# Shaping a nanobody against a luciferase-like monooxygenase

The target is a luciferase-like monooxygenase from an unclassified Curtobacterium. Its binding site combines helices and neighboring loops, with nonpolar, polar and charged side chains.

Target sequence: MTDTSTRVASPIRVPDPDLATAVHEPGGIAGIADRIRRTDADTVVLGADRFVQEHADGPRVDPTSAALALGRALPAHRFLIAVAPTRDHPYNVARRVLSLDHVLGGRVGLLVGAHDPGAHDPAADDERSHDPAEFARVVRGLWATWPFDSIVGDRSTGVFADTDRVRPLDHDGGPGGYRVRGPLTTPSRPGGSPVLAVWDDVDLPDADLRLSAATPVLPADAAQPGPATTA

Starting nanobody: QLQLVESGGGLVQAGGSMRLSCAASGTSIVLQMGWHRQAPGKQRELVARILDDLINYDDSVKGRFTISRDNTKNTVYLQMNSLKVEDTAVYYCAAEALDGESYEGDFDYWGQGTQVTVSS

Predicted starting complex, target first:
């Protein structure tokens, strides 16, 4: 009875220039959603251009905002939010992805890559240059700090979580590692923690999914004829 | 950015009722909202929170307080019934926003607070 919860994903990557257009133009989200619906993909990968050297100088869009908007437009699709340690702290990533996963009904997960070649941020703290496998394990640990089954009582009249079961993570990776306490401000979902995927430059054998530059990219629209200008 | 403005506080006799409101305005997308309170000389404590349809209450207010939210107005309410003297505190609205970057396990945005005083 092993592996009954494993699912096969059909992922598609949305290029960052397309995301930038979608979030900044009226009707842009609907347009991208229509393009995605015309594919066989069931999983939309947002922000993965950051892992690809040839896109290092391209535009960037926060994939979390795009995921919320697209997730509302595509209620049958799942989403993966791409992150490299060089841009984000694991506490903030864990919180955002879990909150989005709640809002989108269990359809949001995380994609961890080792490097963001376009990221050069002299203000970056030392936590953003660390081991991506440790980053991923800290995030997964944070998602477990407030288990859903620690919530007791009636949702409509409410009972706060059983505080004996909500515990800080208290992770200390030593010199050069992460130091992260928790807990998160949000309990896990009843269906379990968000999906944890890795890019092929991350050594995490127990990741739920593995993706790479070979993962299909959302096709460009066919040439859209401009409106004919007729006088 | 997000601003939170509480209203509805004041003086009430023990056993009475009061309803607090908190309106969120600004450009941030609000995911979770909640109420905290701080009595004189005590630490600020969570009273209730709401994320979509997930609601949690502190044990001390269970059965007496009800949190609700109008997502179209980004407004959260706290209906407080059967008030006790120990409910006297400054009540703060708090929110988690999609653009929030708190490390500390706190909510990202906080209101100024509204005083609730329960007299015996």
């Amino acid at each position: 009875m092993t592996d009954t919860s494993t699912r096969v994903a059909s992922p598609i990557r949305v290029p960052d220039p397309d995301l930038a257009t979608a979030v900044h133009e009226p009707g842009g989200i609907a347009g991208i959603a229509d393009r995605i619906r015309r594919t066989d993909a069931d999983t939309v990968v947002l922000g993965a251009d950051r892992f690809v050297q040839e896109h290092a100088d391209g535009p960037r869009v926060d994939p979390t905002s795009a995921a919320l908007a697209l997730g509302r437009a595509l209620p049958a699709h799942r989403f993966l939010i791409a992150v490299a340690p060089t841009r984000d702290h694991p506490y903030n990533v864990a919180r955002r992805v879990l909150s989005l996963d709640h809002v989108l009904g269990g359809r949001v997960g995380l994609l961890v890559g080792a490097h963001d070649p376009g990221a050069h941020d002299p203000a970056a703290d030392d936590e953003r240059s660390h081991d991506p496998a440790e980053f991923a394990r800290v995030v997964r640990g944070l998602w477990a700090t407030w288990p859903f089954d620690s919530i007791v009582g009636d949702r409509s009249t409410g009972v706060f979580a059983d505080t004996d079961r909500v515990r800080p993570l208290d992770h200390d990776g030593g010199p050069g590692g992460y130091r992260v306490r928790g807990p998160l401000t949000t309990p896990s979902r009843p269906g379990g923690s968000p999906v944890l995927a890795v890019w092929d430059d991350v050594d995490l054998p127990d990741a739920d999914l593995r993706l790479s530059a070979a993962t299909p990219v959302l096709p460009a629209d066919a040439a859209q004829p401009g409106p004919a200008t007729t006088a | 950015q997000l601003q939170l403005v509480e209203s509805g506080g004041g003086l009430v006799q023990a056993g009475g009722s009061m309803r607090l409101s908190c309106a969120a305005s600004g450009t941030s997308i609000v995911l979770q909202m909640g109420w905290h309170r701080q009595a004189p000389g005590k630490q600020r404590e969570l009273v209730a929170r709401i994320l979509d349809d997930l609601i949690n209450y502190d044990d001390s207010v269970k059965g007496r307080f009800t949190i609700s939210r109008d997502n179209t107005k980004n407004t959260v309410y706290l209906q407080m019934n059967s008030l006790k003297v120990e409910d006297t505190a400054v009540y703060y609205c708090a929110a988690e926003a999609l653009d929030g970057e708190s490390y500390e396990g706190d909510f990202d945005y906080w209101g100024q607070g509204t005083q609730v005083t329960v007299s015996s």

Structures and outcomes are computed, not measured: each mutation's effect is inferred from the predicted interface. Numbering is sequential along each chain, not an antibody scheme.

Initially, the binder's CDR3 loop lies along target Y91, R95, R96 and S99, while CDR2 meets target H102 and P187. Each round mutates the best binder so far, called the parent.

## Round 1

E96H replaces a glutamate that rests against target R95 and hydrogen-bonds to S99; Y103H replaces a ring lying on target H89 and Y91. In our computational screen, the pair is predicted to weaken binding. No reliable pose emerges. Losing an acid beside an arginine may hurt, but neither mutation is isolated.

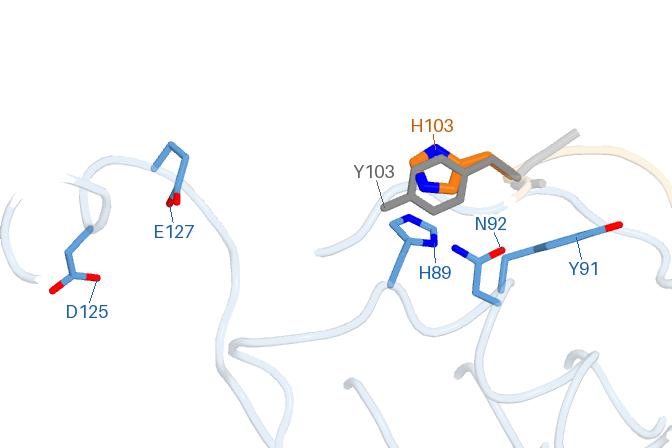
Y103H near target H89 and Y91, with the old side chain gray, the new one orange and target residues blue. These views use one predicted model apiece and draw its polar contacts as dashes; the text follows the consensus of the predictions, so the two can differ.

## Round 2

G105D and D106P alter a glycine whose backbone bonds to target Y91 and an aspartate grazing target R95 and T185. The variant is predicted to bind less strongly than the parent. Its placement is uncertain. Removing flexible glycine or adding rigid proline could distort CDR3.

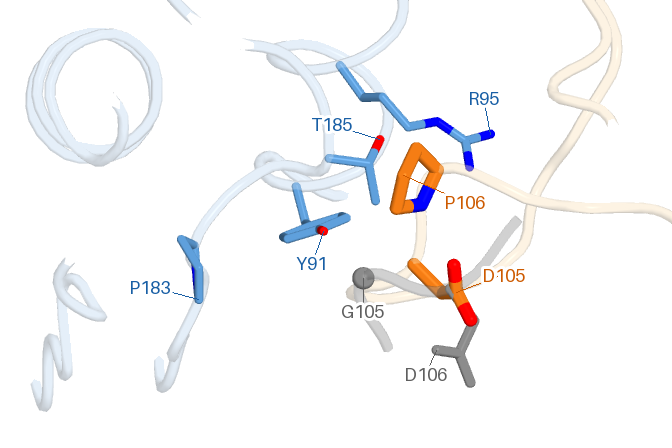
G105D and D106P laid onto the parent's pose, near target Y91, R95 and T185.

## Round 3

L54V shortens a leucine resting on target H102 and P187; S102R enlarges a serine skimming target Y91, N92 and R95. Together they make predicted binding weaker. Without a dependable pose, reduced packing and repulsion from target R95 are only possibilities.

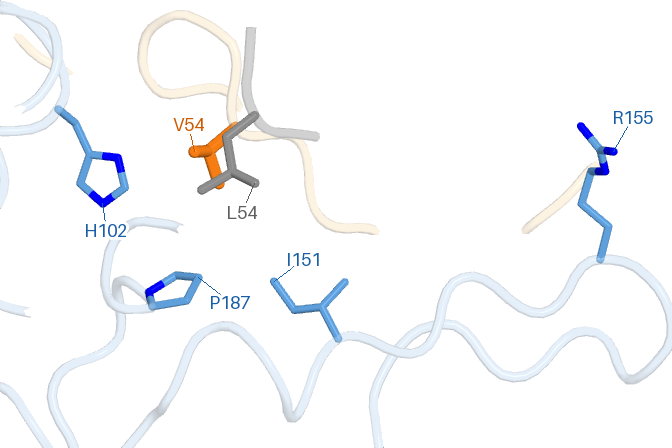
L54V beside target H102 and P187.

## Round 4

N56L replaces an asparagine that only brushes target I151, V159 and F160. Placed in the parent, it favorably shifts predicted binding. Leucine settles against target W146, I151 and P187, a nonpolar patch that probably suits a hydrocarbon better than an amide. Binder D59, G105 and D106 also gain contacts. N56L is carried forward.

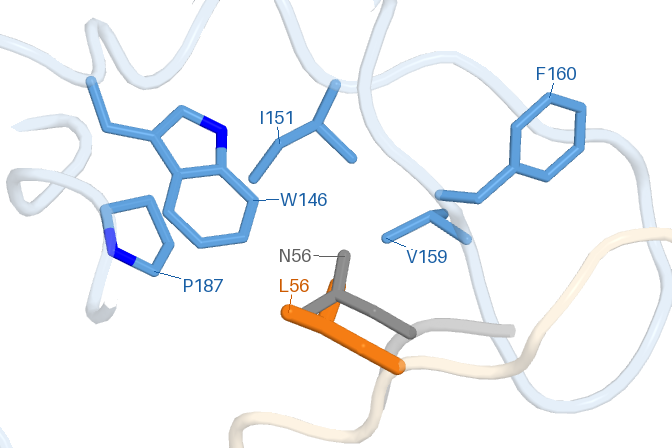
N56L among target W146, I151 and P187.

## Round 5

S102T changes the serine skimming target Y91, N92 and R95; G105D changes a glycine now backbone-bonded to target R95. The pair is modelled as roughly binding-neutral, so the parent stays. Binder T102 remains peripheral and D105 keeps the backbone bond. This tolerance suggests proline is the likelier problem in round 2.

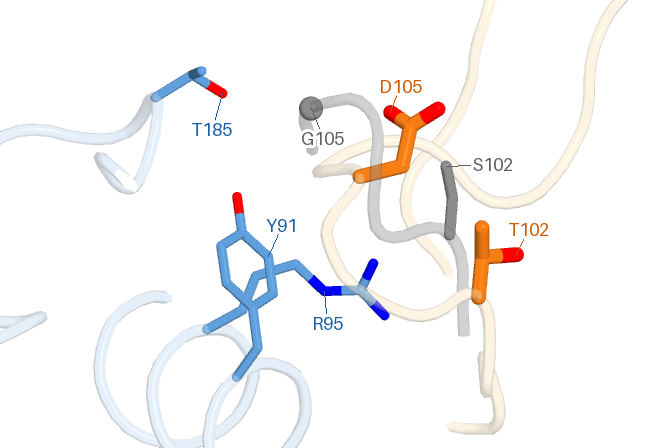
G105D and S102T near target Y91, R95 and T185.

## Round 6

E101R reverses the charge of a residue lightly touching target N92 and R95. The variant is predicted to be about affinity-preserving and is not kept. Arginine forms a salt bridge with target D88 and hydrogen bonds with R87 and N92. Nearby positive charges on target R87, R96 and R128 may offset these gains, as may binder D106 losing its bond to target T185.

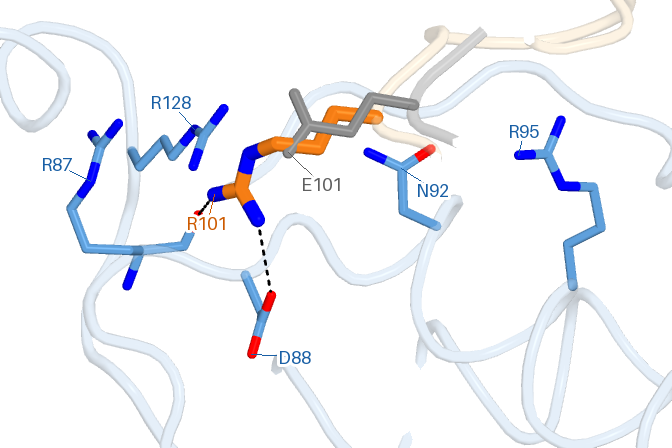
E101R near target R87, D88, N92 and R128.

## Round 7

D106S replaces an aspartate that lies against target R95 and T185 and hydrogen-bonds to the latter. It is predicted to leave binding essentially unchanged, and the parent stays. Serine still meets target T185 and makes a backbone bond to R95, apparently an even trade.

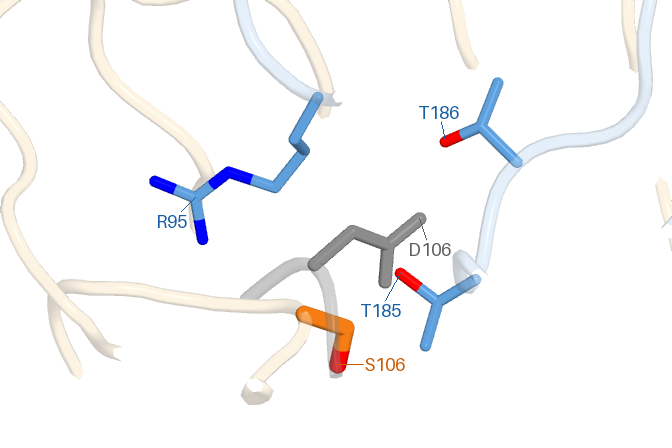
D106S beside target R95, T185 and T186.

## Round 8

D52Y alters a contact with target V103, and Y57H one with target T157 and G158. The variant is expected to bind less strongly than the parent. Binder Y52 stays on target V103, while binder H57 meets target V159 and F160. However, binder L98, G105 and D106 lose contacts, so rearranging CDR2 may come at CDR3's expense.

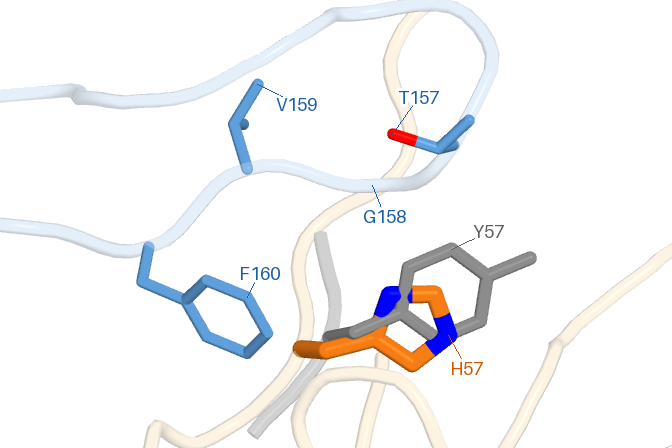
Y57H along target T157, G158, V159 and F160.

## Round 9

D52G removes the side chain resting on target V103, while E101R again replaces the glutamate grazing target N92 and R95. Together they make predicted binding stronger. Binder R101 pairs with target D88, G52 makes little contact, and binder L54 gains packing against target H102. Since E101R alone is neutral, glycine may help CDR2 settle, independently or together with the arginine. Both are carried forward.

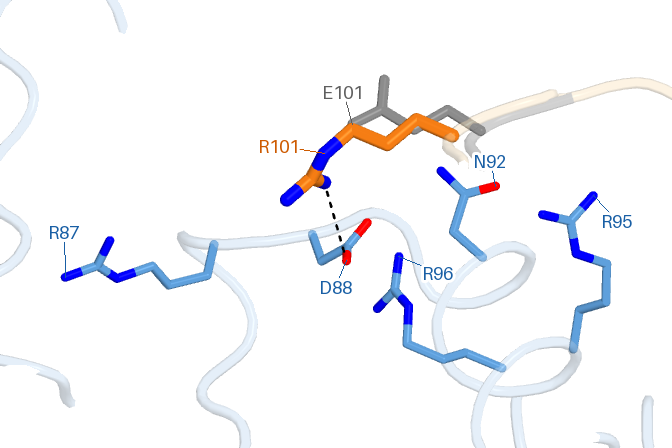
E101R near target D88 and R96.

## Round 10

L31I reshapes a CDR1 leucine touching target S99, and D106S replaces an aspartate now hydrogen-bonded to target T185 and T186. Placed in the parent, they favorably shift computed binding. Isoleucine keeps its contact, while serine bonds to both threonines and adds backbone bonds with target T185. Binder Y103 gains a bond to target H89. D106S is neutral in round 7, so the gain may reflect L31I, the newer parent or their combination. Both are carried forward.

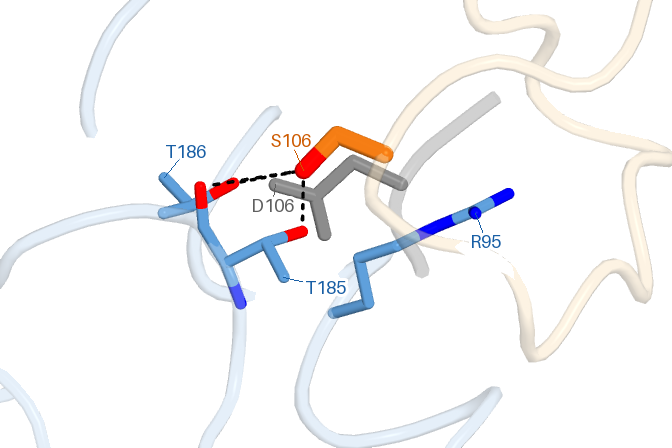
D106S with target R95, T185 and T186.

## Round 11

R49E replaces an arginine bonded to target T186 and the T185 backbone; S102G trims a serine grazing target Y91 and R95. The pair is a large predicted loss for binding. Neither new residue makes much contact, and binder L54 and Y103 lose contacts with target H102 and H89, respectively. Glutamate cannot donate arginine's hydrogen bonds, a plausible cause, though glycine may also loosen CDR3.

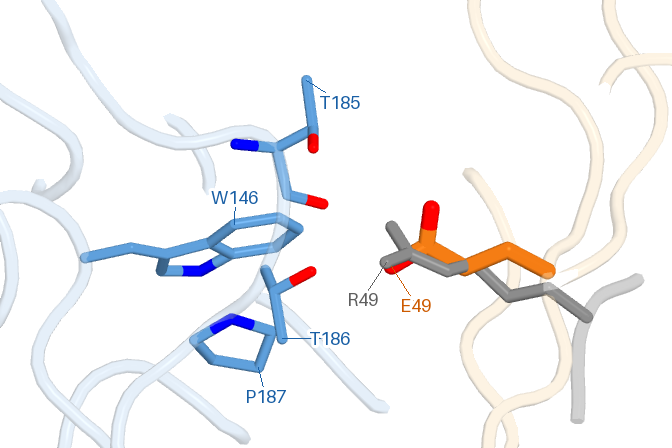
R49E near target W146, T185 and T186.

## Round 12

L54Y enlarges the leucine on target H102 and P187; G105D replaces the glycine backbone-bonded to target R95. The variant is predicted to be sharply affinity-lowering. Both positions keep their partners, but binder L56 leaves target P187 and binder Y103 loses its bond to target H89. Given round 5's tolerance of G105D, tyrosine's bulk is the likelier cause, although the parent differs.

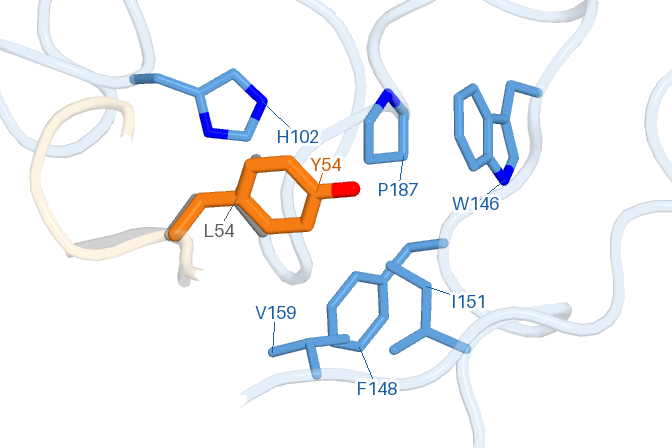
L54Y among target H102, W146 and P187.

## Round 13

L51R puts a charge where leucine meets target S99 and H102; D53Y replaces an aspartate just brushing target H102. In our computational screen, they are predicted to weaken binding greatly. No trustworthy pose is available to explain this, though the larger side chains may crowd the helix.

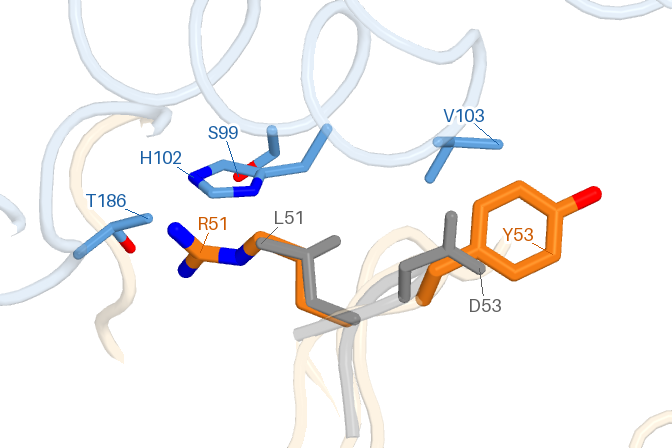
L51R and D53Y laid onto the parent's pose, near target S99, H102 and V103.

## Round 14

R101E reverts the arginine paired with target D88, and F107M replaces a ring scarcely touching target R95. The variant is predicted to bind less strongly than the parent. The salt bridge disappears, methionine finds no stable partner, and backbone bonds shift at binder G105 and S106. Either the lost charge pair or altered loop support could be responsible.

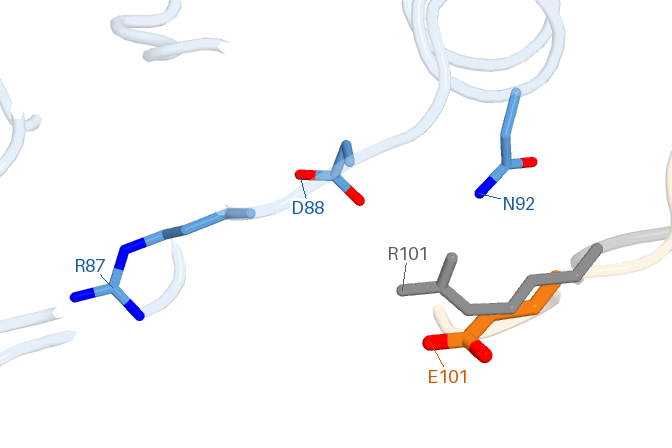
R101E beside target R87, D88 and N92.

## Round 15

G100D changes a glycine grazing target R95 and R96, while R101Y replaces the partner of target D88. They make modelled binding weaker. Aspartate forms a backbone bond to target R95, and tyrosine lies against target N92 and R96. These apparently fail to repay the lost salt bridge and binder L98's lost contact with target S65.

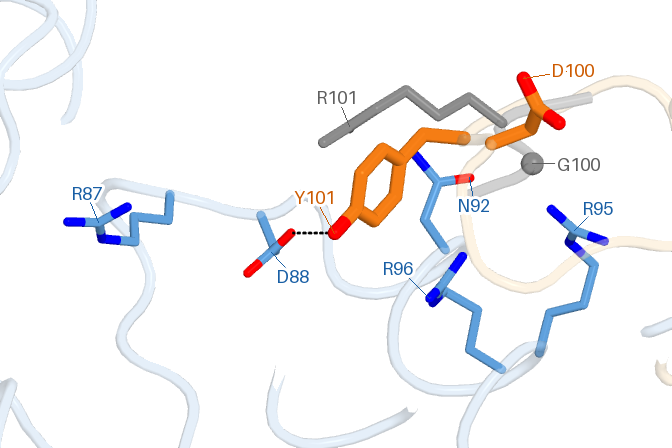
R101Y and G100D near target D88, N92, R95 and R96.

## Round 16

R49Y replaces the arginine bonded to target T185 and T186; D58H changes a residue without a steady target contact. The pair is a large predicted loss for binding. Tyrosine leans on target W146 without arginine's bonds, and histidine stays unengaged. Together with round 11, this suggests binder R49 matters, although neither round isolates it.

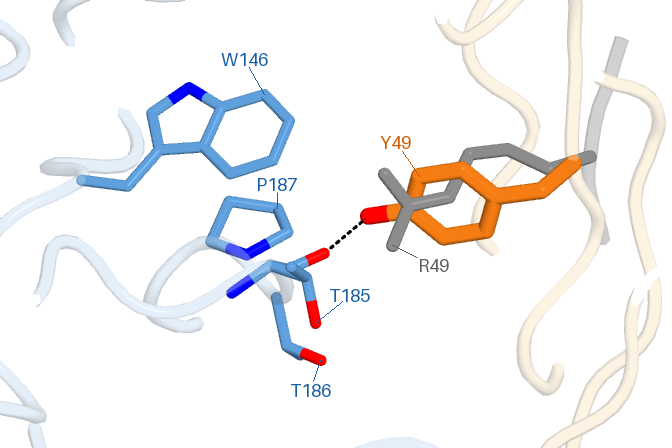
R49Y near target W146, T185 and T186.

## The best design

The round 10 design is best overall, with far better predicted binding than the start. It carries L31I, D52G, N56L, E101R and D106S.

Final sequence: QLQLVESGGGLVQAGGSMRLSCAASGTSIVIQMGWHRQAPGKQRELVARILGDLILYDDSVKGRFTISRDNTKNTVYLQMNSLKVEDTAVYYCAAEALDGRSYEGSFDYWGQGTQVTVSS

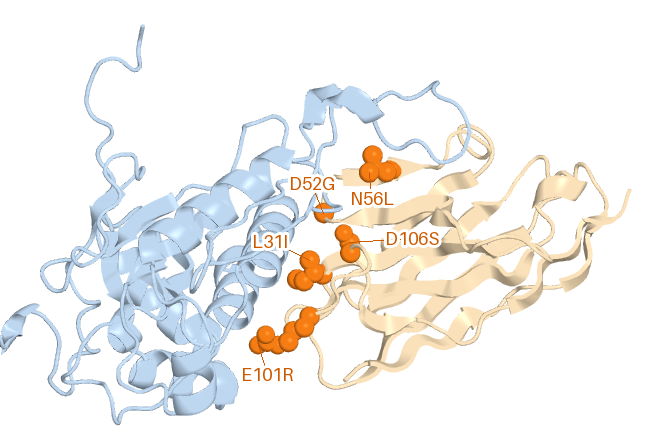
The final complex, with the target pale blue, the binder pale orange and side chains that differ from the start as orange spheres.

## What this target wants

The predictions favor medium-sized aliphatic side chains in CDR1 and CDR2. Binder L56 covers target W146, I151 and P187, the only gain isolated to one mutation. Binder I31, L51 and L54 between them cover target S99, H102 and P187, with flexible G52 nearby.

The polar surface favors matched partners: binder acids E96 and D108 for target R95, binder R101 for target D88, and binder hydrogen-bond donors R49 and S106 for target T185 and T186. Binder L98 adds packing against target T64, S65 and L100, aromatic Y103 engages target H89, and G105 offers its backbone to target R95.

On the evidence of paired mutations, the predictions disfavor replacing binder R49 or E96, adding bulk at binder positions 51 to 54, shortening L54 and placing proline at 106. A new contact appears to help only when it does not cost more elsewhere.